The target is translation initiation factor IF-3 from Borrelia duttonii.

Target sequence: MINRNSGKDRDRSRSGDKELRINHRIKAREVRVIFNDGTQSVLPIEDAIKCARDVELDLVEISPNALPPVCKIIDYGKYKFHQEKRQKEQRKNQKIIKLKEVRMQPKIDTHDLDFKYKNILGFLKEGNKVKVTIRFRGRELAHTHLGYGILESILERVGDSNYVLESPAKMEGKTMFLIIAPKSRK

Starting minibinder: SNEEEIENIAILIEDLIEQLEETDDEEEAEYLFEIIIALLEYIFYLGGEEYYLRLFRQFVEVLKRRSQ

Here is the predicted structure of the unmutated complex.
Amino acid sequence: MINRNSGKDRDRSRSGDKELRINHRIKAREVRVIFNDGTQSVLPIEDAIKCARDVELDLVEISPNALPPVCKIIDYGKYKFHQEKRQKEQRKNQKIIKLKEVRMQPKIDTHDLDFKYKNILGFLKEGNKVKVTIRFRGRELAHTHLGYGILESILERVGDSNYVLESPAKMEGKTMFLIIAPKSRK
Amino acid sequence: SNEEEIENIAILIEDLIEQLEETDDEEEAEYLFEIIIALLEYIFYLGGEEYYLRLFRQFVEVLKRRSQ
Repeated sequence: MINRNSGKDRDRSRSGDKELRINHRIKAREVRVIFNDGTQSVLPIEDAIKCARDVELDLVEISPNALPPVCKIIDYGKYKFHQEKRQKEQRKNQKIIKLKEVRMQPKIDTHDLDFKYKNILGFLKEGNKVKVTIRFRGRELAHTHLGYGILESILERVGDSNYVLESPAKMEGKTMFLIIAPKSRK
Repeated sequence: SNEEEIENIAILIEDLIEQLEETDDEEEAEYLFEIIIALLEYIFYLGGEEYYLRLFRQFVEVLKRRSQ
């Protein structure tokens, strides 16, 4: 089995490696399919798989948590190739740039948020990448949409001129995070 | 190579955000929320980072207005 662990020591997300379910690995009976022309339909899983097969592509479950789950018909091999290329570029840079993590809870008040923001900005100015993490506990999991607002607020406060987004906001287990890097070429 | 798909997905996301802003049905709103998040992640990984940031901000603005 390849590698995954030794060659990716930086990769704590191996359980959240974002491998999407495709085709027969999708467990739902019905899925919402989003087509390239922007139209969408709710289809039985067998019909959705047939649609993808008829055009020699894959049915990919892009939102498993929706009801019904949301799928798109894409070339999954190309998607994985682009994703791996992006990860390889991140690893190439890892030898020089450290990743710092700033954690917070979804109920963070403005005073504590300001403190976290100043830490984030400081790490970026030192040349570090920053993983900004929100951890949800218990009943807080019913309100994950609040985390996106906190992450956007941090991006706004940091300012577009001070970062490059390395990872979009995403939910993984009980945490929501994004990754930002310093702007190169100051 | 992905630019046309990125533009089409961006248009779709904008339309879904508008639908989210207009709906009074909380079940529909929750469903739209999940679709928008999935498409935002998708457009980012296609290389549409500029579209992602703009649309993510629009999305959060609608979330804030709905929570009032």

Every structure and outcome here is a computer prediction, and none has been tested in the lab.

## Variant 1: Y52F and F56L

With Y52F and F56L in helix 3, predicted affinity sinks far below that of the starting design, our first parent. In the parent, Y52 rests on target L165 and P168 and hydrogen-bonds to the A169 backbone, while F56 lies against target Y148, E152 and A169. The mutations remove a hydroxyl and an aromatic ring. Either loss could matter, but the variant cannot be placed reliably on the target, and the parent stays.

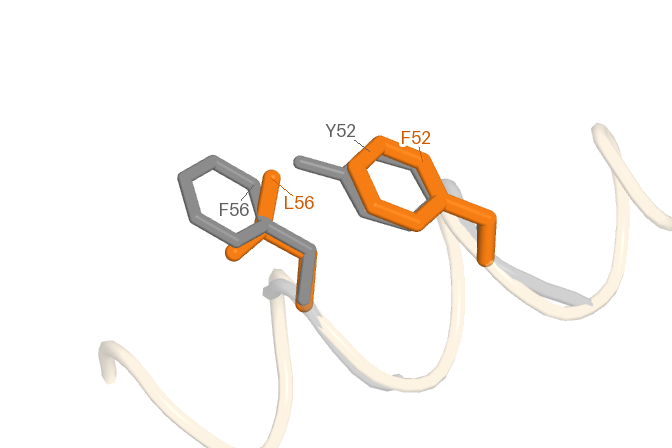
Y52F and F56L, with the parent overlaid on the new pose, old side chains gray and new ones orange; target residues, blue elsewhere, are too distant to draw. Each close-up shows one of several predicted models, with close polar atoms joined by dashes; the description keeps to bonds found in a majority of the models.

## Variant 2: E34N and Y52V

Combining E34N in helix 2 with Y52V seems to hurt predicted binding badly, so both are dropped. Again, no reliable pose emerges. Binder E34 only grazes target S63, N65 and A66, which makes Y52V the likelier cause: valine has neither tyrosine's reach nor its hydroxyl.

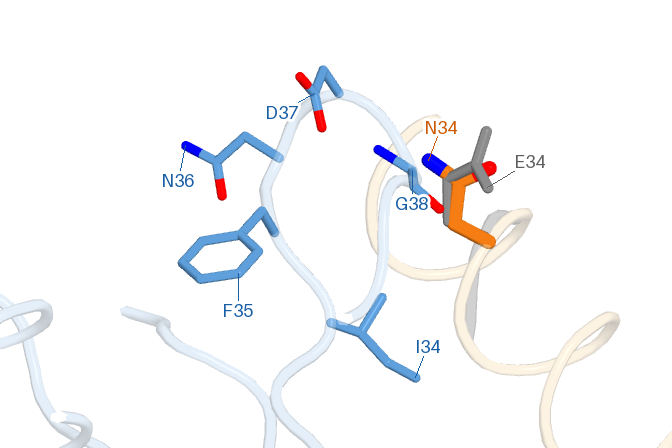
E34N, with the parent overlaid on the new pose, beside target residues I34 through G38.

## Variant 3: N8Q, L12Q, E34Q and E49K

Set against the parent, this variant, mutated in all three helices, is predicted to bind about equally well. Binder Q8 still skims target N36, Q12 loosens leucine's contact with target I34, and Q34 settles on target A66. Binder K49 hydrogen-bonds to the target's L165 backbone but brings its positive charge near R86. Gains and losses may cancel, and the parent stays.

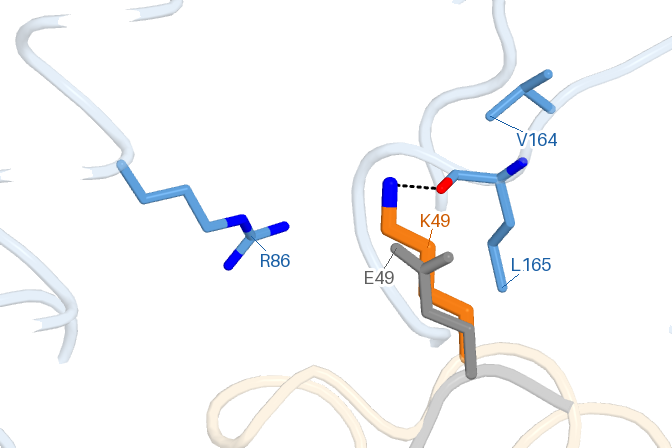
E49K beside target R86, V164 and L165.

## Variant 4: N2I, N8Q, E30A and F33Q

For these mutations in helices 1 and 2, the computed result is a gain in binding. Binder N2 hardly reaches target H82, whereas the nonpolar I2 leans on both K78 and H82. Binder Q8 remains peripheral, and position 30 has no consistent contact either way.

F33Q gives up packing against target H145 and Y148, but binder F59 and L63 now meet Y148, so removing the ring may let helix 3 move in. No single mutation can be credited. All four pass to the new parent.

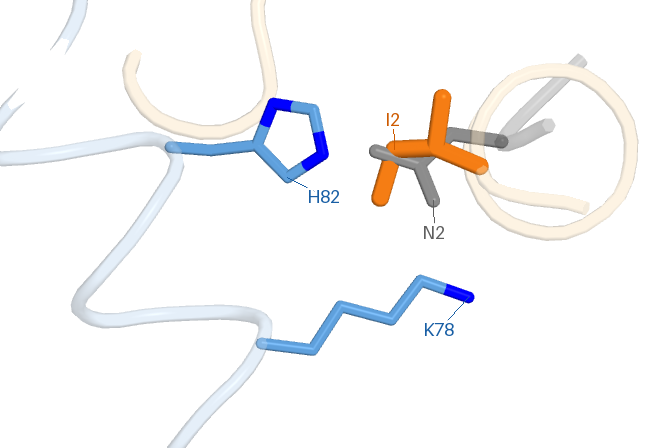
N2I beside target K78 and H82.

## Variant 5: Y31E and Y51A

The model estimates that Y31E in helix 2 and Y51A in helix 3 boost binding, and both are kept. The contacts don't explain why. Binder Y31 touches and hydrogen-bonds to target R32, while E31 has no steady partner in this prediction, and neither residue at 51 has one. Elsewhere, binder Y42 gains target I62, but other packing is lost.

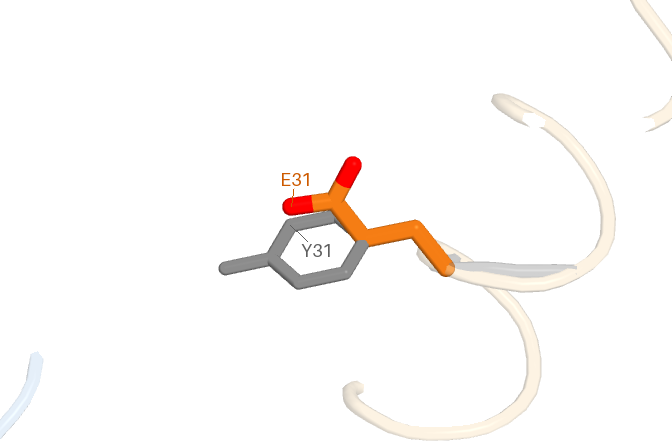
Y31E, with the parent overlaid on the new pose and no target residue near enough to draw.

## Variant 6: Y45A and E49K

With Y45A and E49K in place, the modelled binder appears to outbind the parent, and replaces it. Late in helix 2, the parent's Y45 rests on target L20; A45 instead makes a backbone hydrogen bond to target R86. In helix 3, E49 only brushes target L165, while K49 bonds to its backbone. A small residue at 45 may allow a closer approach, although the pair is not separated here.

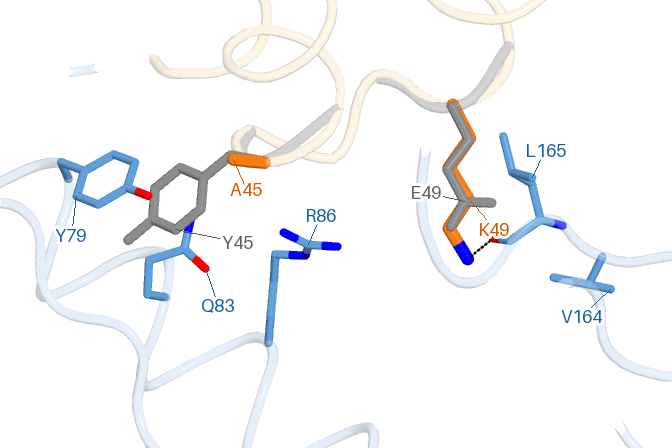
Y45A and E49K, with the parent overlaid on the new pose, near target Y79, Q83, R86 and L165.

## Variant 7: E34Q and I37A

With E34Q and I37A in helix 2, predicted affinity stays roughly level with the parent's. Glutamine sits on target A66 just as glutamate does, suggesting that the charge matters little. Binder A37 largely loses isoleucine's contact with target Y148, though new contacts, including binder Q33 with target T144, may compensate. Neither mutation is kept.

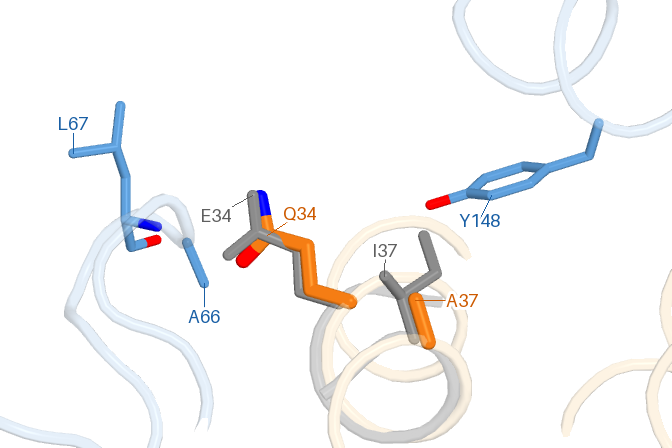
E34Q and I37A with target A66, L67 and Y148.

## Variant 8: I9T, I37G, A45Y and K49E

This set seems to hurt predicted binding and is discarded. I9T in helix 1 weakens contact with target K72. I37G does the same at target Y148, and glycine may also destabilize helix 2. The other two mutations undo variant 6: Y45 meets target Y79, P168 and K170, and E49 forms a salt bridge with target R86. Attractive as those contacts look, the reversal plausibly contributes to the decline.

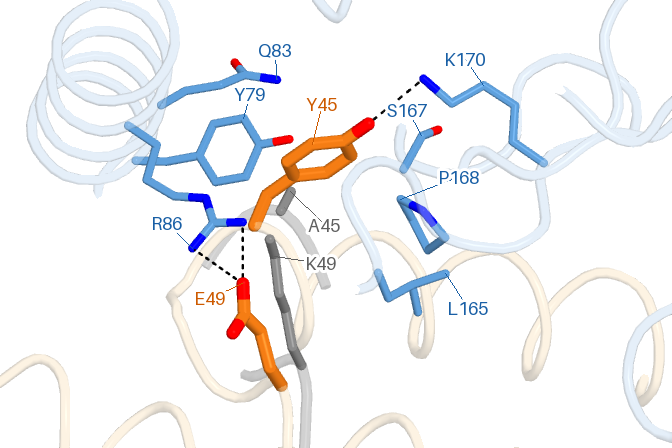
A45Y and K49E among target Y79, R86, L165, P168 and K170.

## Variant 9: L12Q and K64R

Against the parent, the L12Q and K64R variant is predicted to be a slightly stronger binder. In helix 1, Q12 keeps leucine's contact with target G38, and its polar side chain adds a hydrogen bond to the N36 backbone. Near the end of helix 3, K64 only grazes target E152, whereas arginine's broad charged group forms a salt bridge with it and hydrogen-bonds to target S153 and the G149 backbone. Either mutation could supply the small gain, and this becomes the parent.

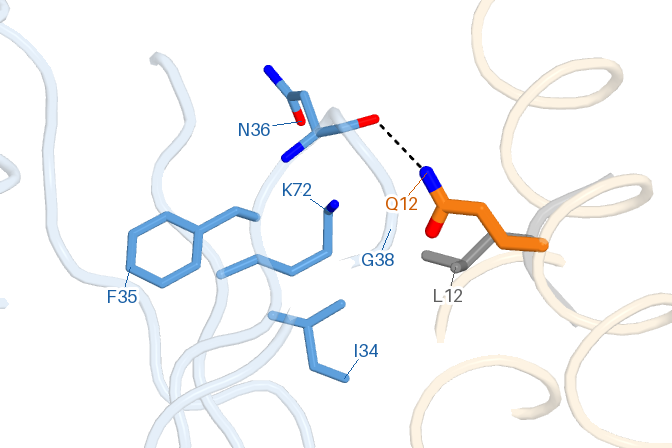
L12Q beside target I34, N36 and G38.

## Variant 10: I2L and L39F

For I2L and L39F, the result is a slight loss in computed binding, so the parent stays. At the start of helix 1, L2 gives up isoleucine's contact with target H82 and merely skims R86. In helix 2, F39 touches target I34 as leucine does, but binder I35 loses target I34 and Q40. The larger ring may be crowding its neighbor.

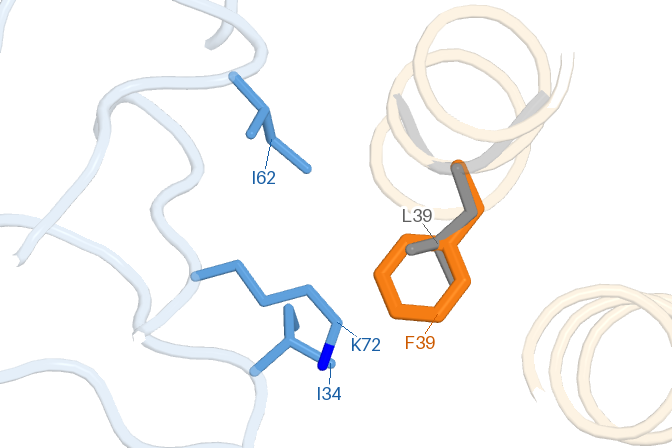
L39F with target I34, I62 and K72.

## Variant 11: I37L and A45L

The model estimates that I37L and A45L, both in helix 2, diminish binding. Binder L37 still reaches target Y148, though binder L63 no longer does. Leucine at 45 keeps the backbone bond to target R86 but trades alanine's contacts with target Y79 and Q83 for K18. That fits a preference for a small side chain at 45, without proving it. Both are dropped.

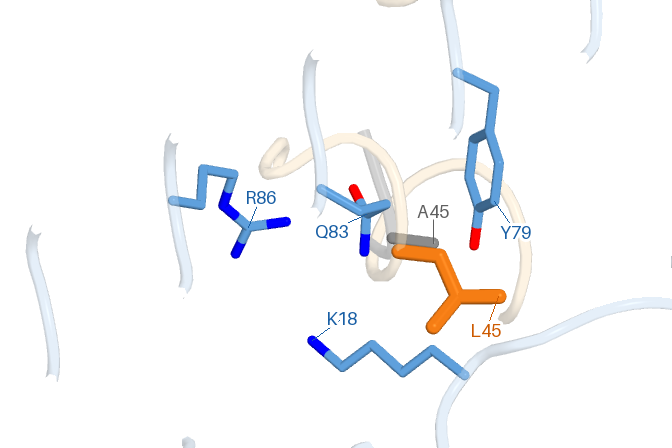
A45L among target K18, Y79, Q83 and R86.

## Variant 12: L16F and E34Q

L16F with E34Q seems to do little to predicted binding. In helix 1, F16 reaches target Q40, where leucine has no regular partner. Binder Q34 stays on target A66 and adds packing and a backbone hydrogen bond at L67, while binder L63 loses target Y148. The added contacts bring no net benefit, and the parent is unchanged.

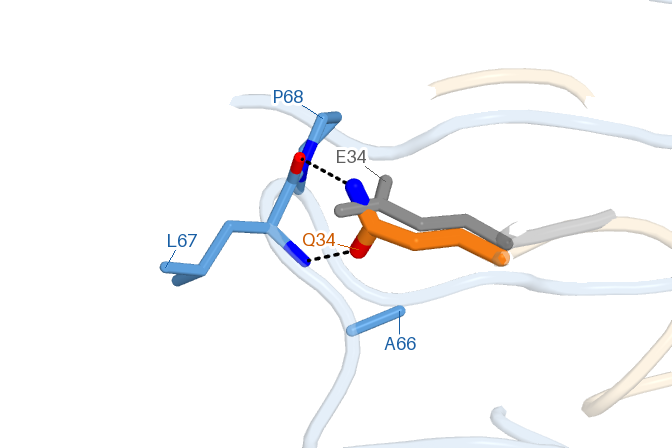
E34Q beside target A66, L67 and P68.

## Variant 13: I37A and R64E

With I37A and R64E in place, the binder appears to match the parent in predicted affinity. Binder A37 again draws back from target Y148, and E64 loses arginine's bonds to target G149, E152 and S153. The contacts don't readily explain why reversing the charge is tolerated. New bonds elsewhere, from binder Q8 and Q33, may compensate, or R64 may matter less than it appears to. The parent stays.

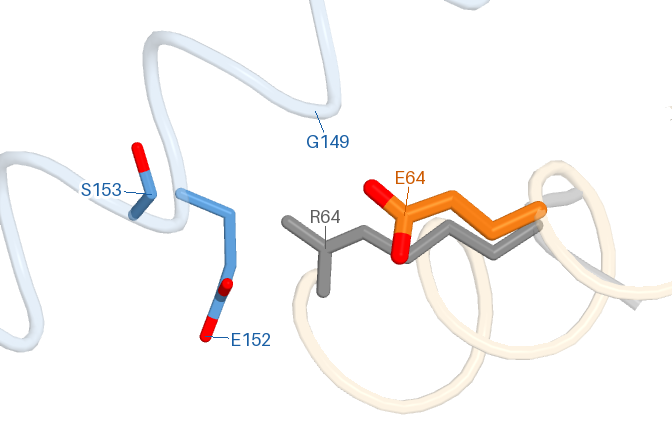
R64E with target G149, E152 and S153.

## Variant 14: E41Q and F44V

With E41Q and F44V in helix 2, expected affinity falls far below the parent's, and neither is kept. Position 41 touches the target only lightly in both forms. Binder F44, however, spreads across target L165, E166, S167 and P168, of which valine reaches only P168. Binder R57 also loses its salt bridge to target D160. Removing the broad ring is the likelier cause.

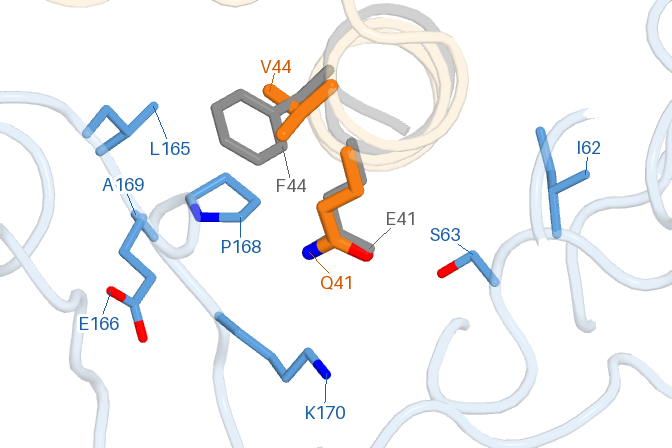
E41Q and F44V near target S63, L165, E166, P168 and K170.

## Variant 15: I2Q and A38T

The I2Q and A38T variant is predicted to be about equivalent to the parent, which stays. Binder Q2 retains contact with target H82 and adds a hydrogen bond to it. In the middle of helix 2, T38 keeps alanine's place on target I62 and V70 and bonds to S63, while binder A45 loses its bond to target Q83. Both sites seem to accept a polar residue that finds a partner.

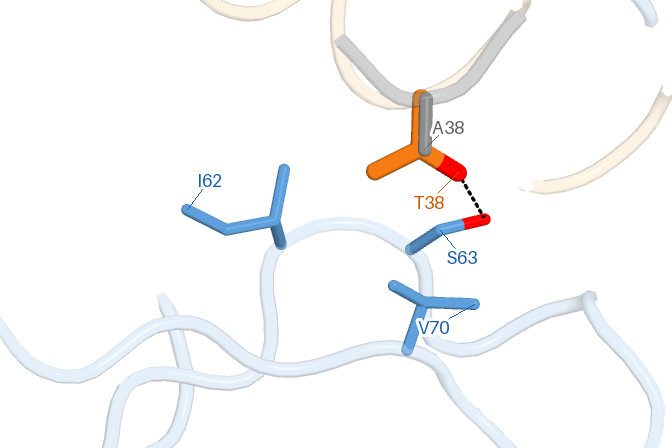
A38T with target I62, S63 and V70.

## Variant 16: I9T, F44H, G48A and R64K

Here the computed result is a large loss of binding, and the set is dropped. Binder H44 holds on to target L165 and P168, even bonding to the L165 backbone, but loses phenylalanine's coverage of E166 and S167. Binder K64 keeps only the salt bridge to target E152, T9 loses a faint contact with target K72, and loop position 48 remains unengaged. The smaller, more polar ring at 44 is a plausible cause, though the others may contribute.

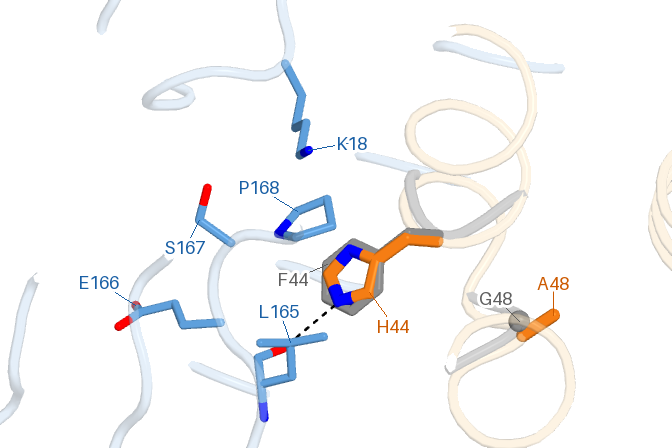
F44H and G48A near target K18 and L165 through P168.

## Variant 17: G47Q and V60N

The model estimates that G47Q and V60N weaken binding, so the parent stays. In the loop after helix 2, Q47 leans on target R86, which glycine hardly reaches. In helix 3, N60 keeps valine's contacts with target Y148, G149 and E152 and adds a bond to the G149 backbone. Burying a polar amide may be costly, or replacing glycine may strain the turn: binder A45 loses its bond to target R86, and binder L46 leaves target Y79.

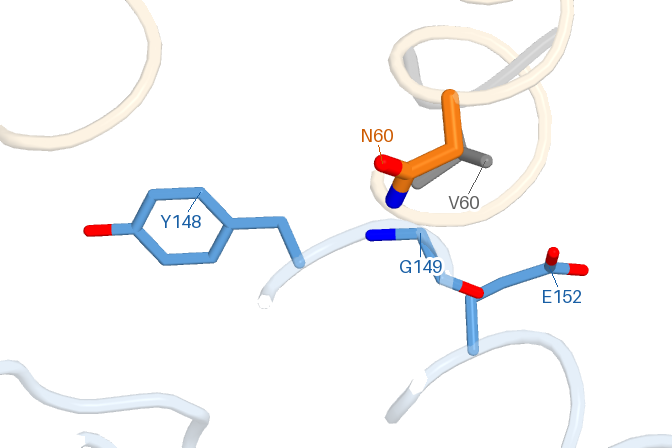
V60N against target Y148, G149 and E152.

## Variant 18: Q12T and F56I

Q12T with F56I seems to hurt predicted binding severely, and neither is carried forward. The shorter T12 stays on target G38 but loses the N36 backbone bond. Binder I56 retains only target E152, giving up phenylalanine's span from Y148 to A169. Earlier parents manage without the bond from position 12, so the missing ring is the stronger suspect.

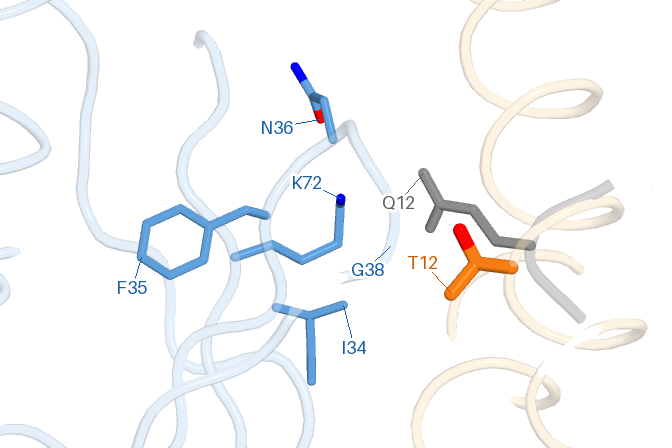
Q12T beside target I34, N36 and G38.

## Variant 19: A38K and F44M

With A38K and F44M in place, the modelled binder appears to underperform the parent, which is retained. Binder A38 fits against target I62 and V70, whereas K38 finds no stable contact, and the whole pose shifts. A long, charged side chain probably suits that nonpolar spot poorly. Binder M44 covers target L165, E166 and P168 but loses S167, so it may share the blame.

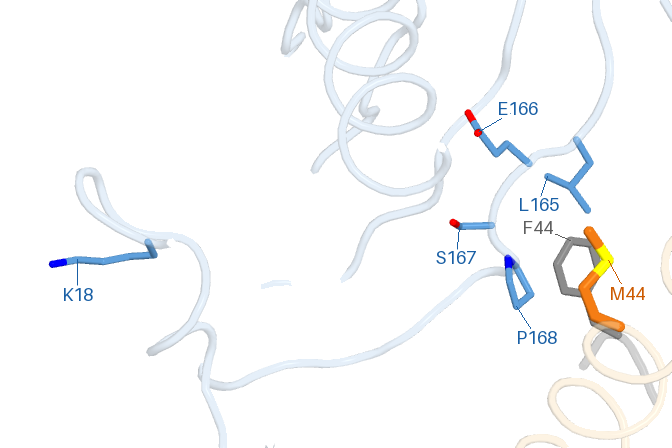
F44M near target K18 and L165 through P168.

## What this target wants from a binder

The best design overall is variant 9, predicted to bind far better than the start. It carries N2I, N8Q, L12Q, E30A, Y31E, F33Q, Y45A, E49K, Y51A and K64R.

Final sequence: SIEEEIEQIAIQIEDLIEQLEETDDEEEAAELQEIIIALLEYIFALGGKEAYLRLFRQFVEVLRRRSQ

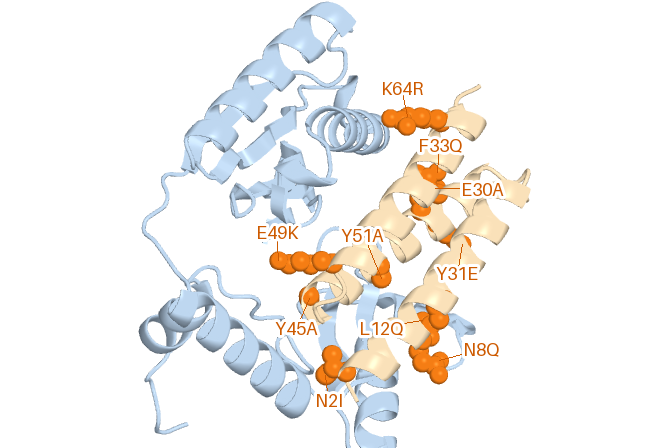
The final complex, with the target pale blue, the binder pale orange and side chains that differ from the start as orange spheres.

Mutations always come in groups here, so preferences at single positions are inferences. Most clearly, the predictions favor three aromatic binder residues: F44 across target L165 to P168, Y52 on the same stretch with a bond to the A169 backbone, and F56 between target Y148 and A169. Every variant that replaces one of them fares worse.

Around that core, they favor small residues where helix 2 comes close, with alanine or threonine at 38 against target I62 and V70, and alanine at 45 near target Y79, Q83 and R86. The favored design also sets nonpolar F59, V60 and L63 against target Y148 and uses Q12 and K49 to bond to the target's backbone. Binder positions 2, 34 and 64 look more forgiving.

The predictions argue against bulk at 45, a long charged residue at 38, and the pairing of a polar residue at 60 with the loss of G47. Above all, they favor keeping the aromatic packing intact, even where a replacement offers an extra hydrogen bond.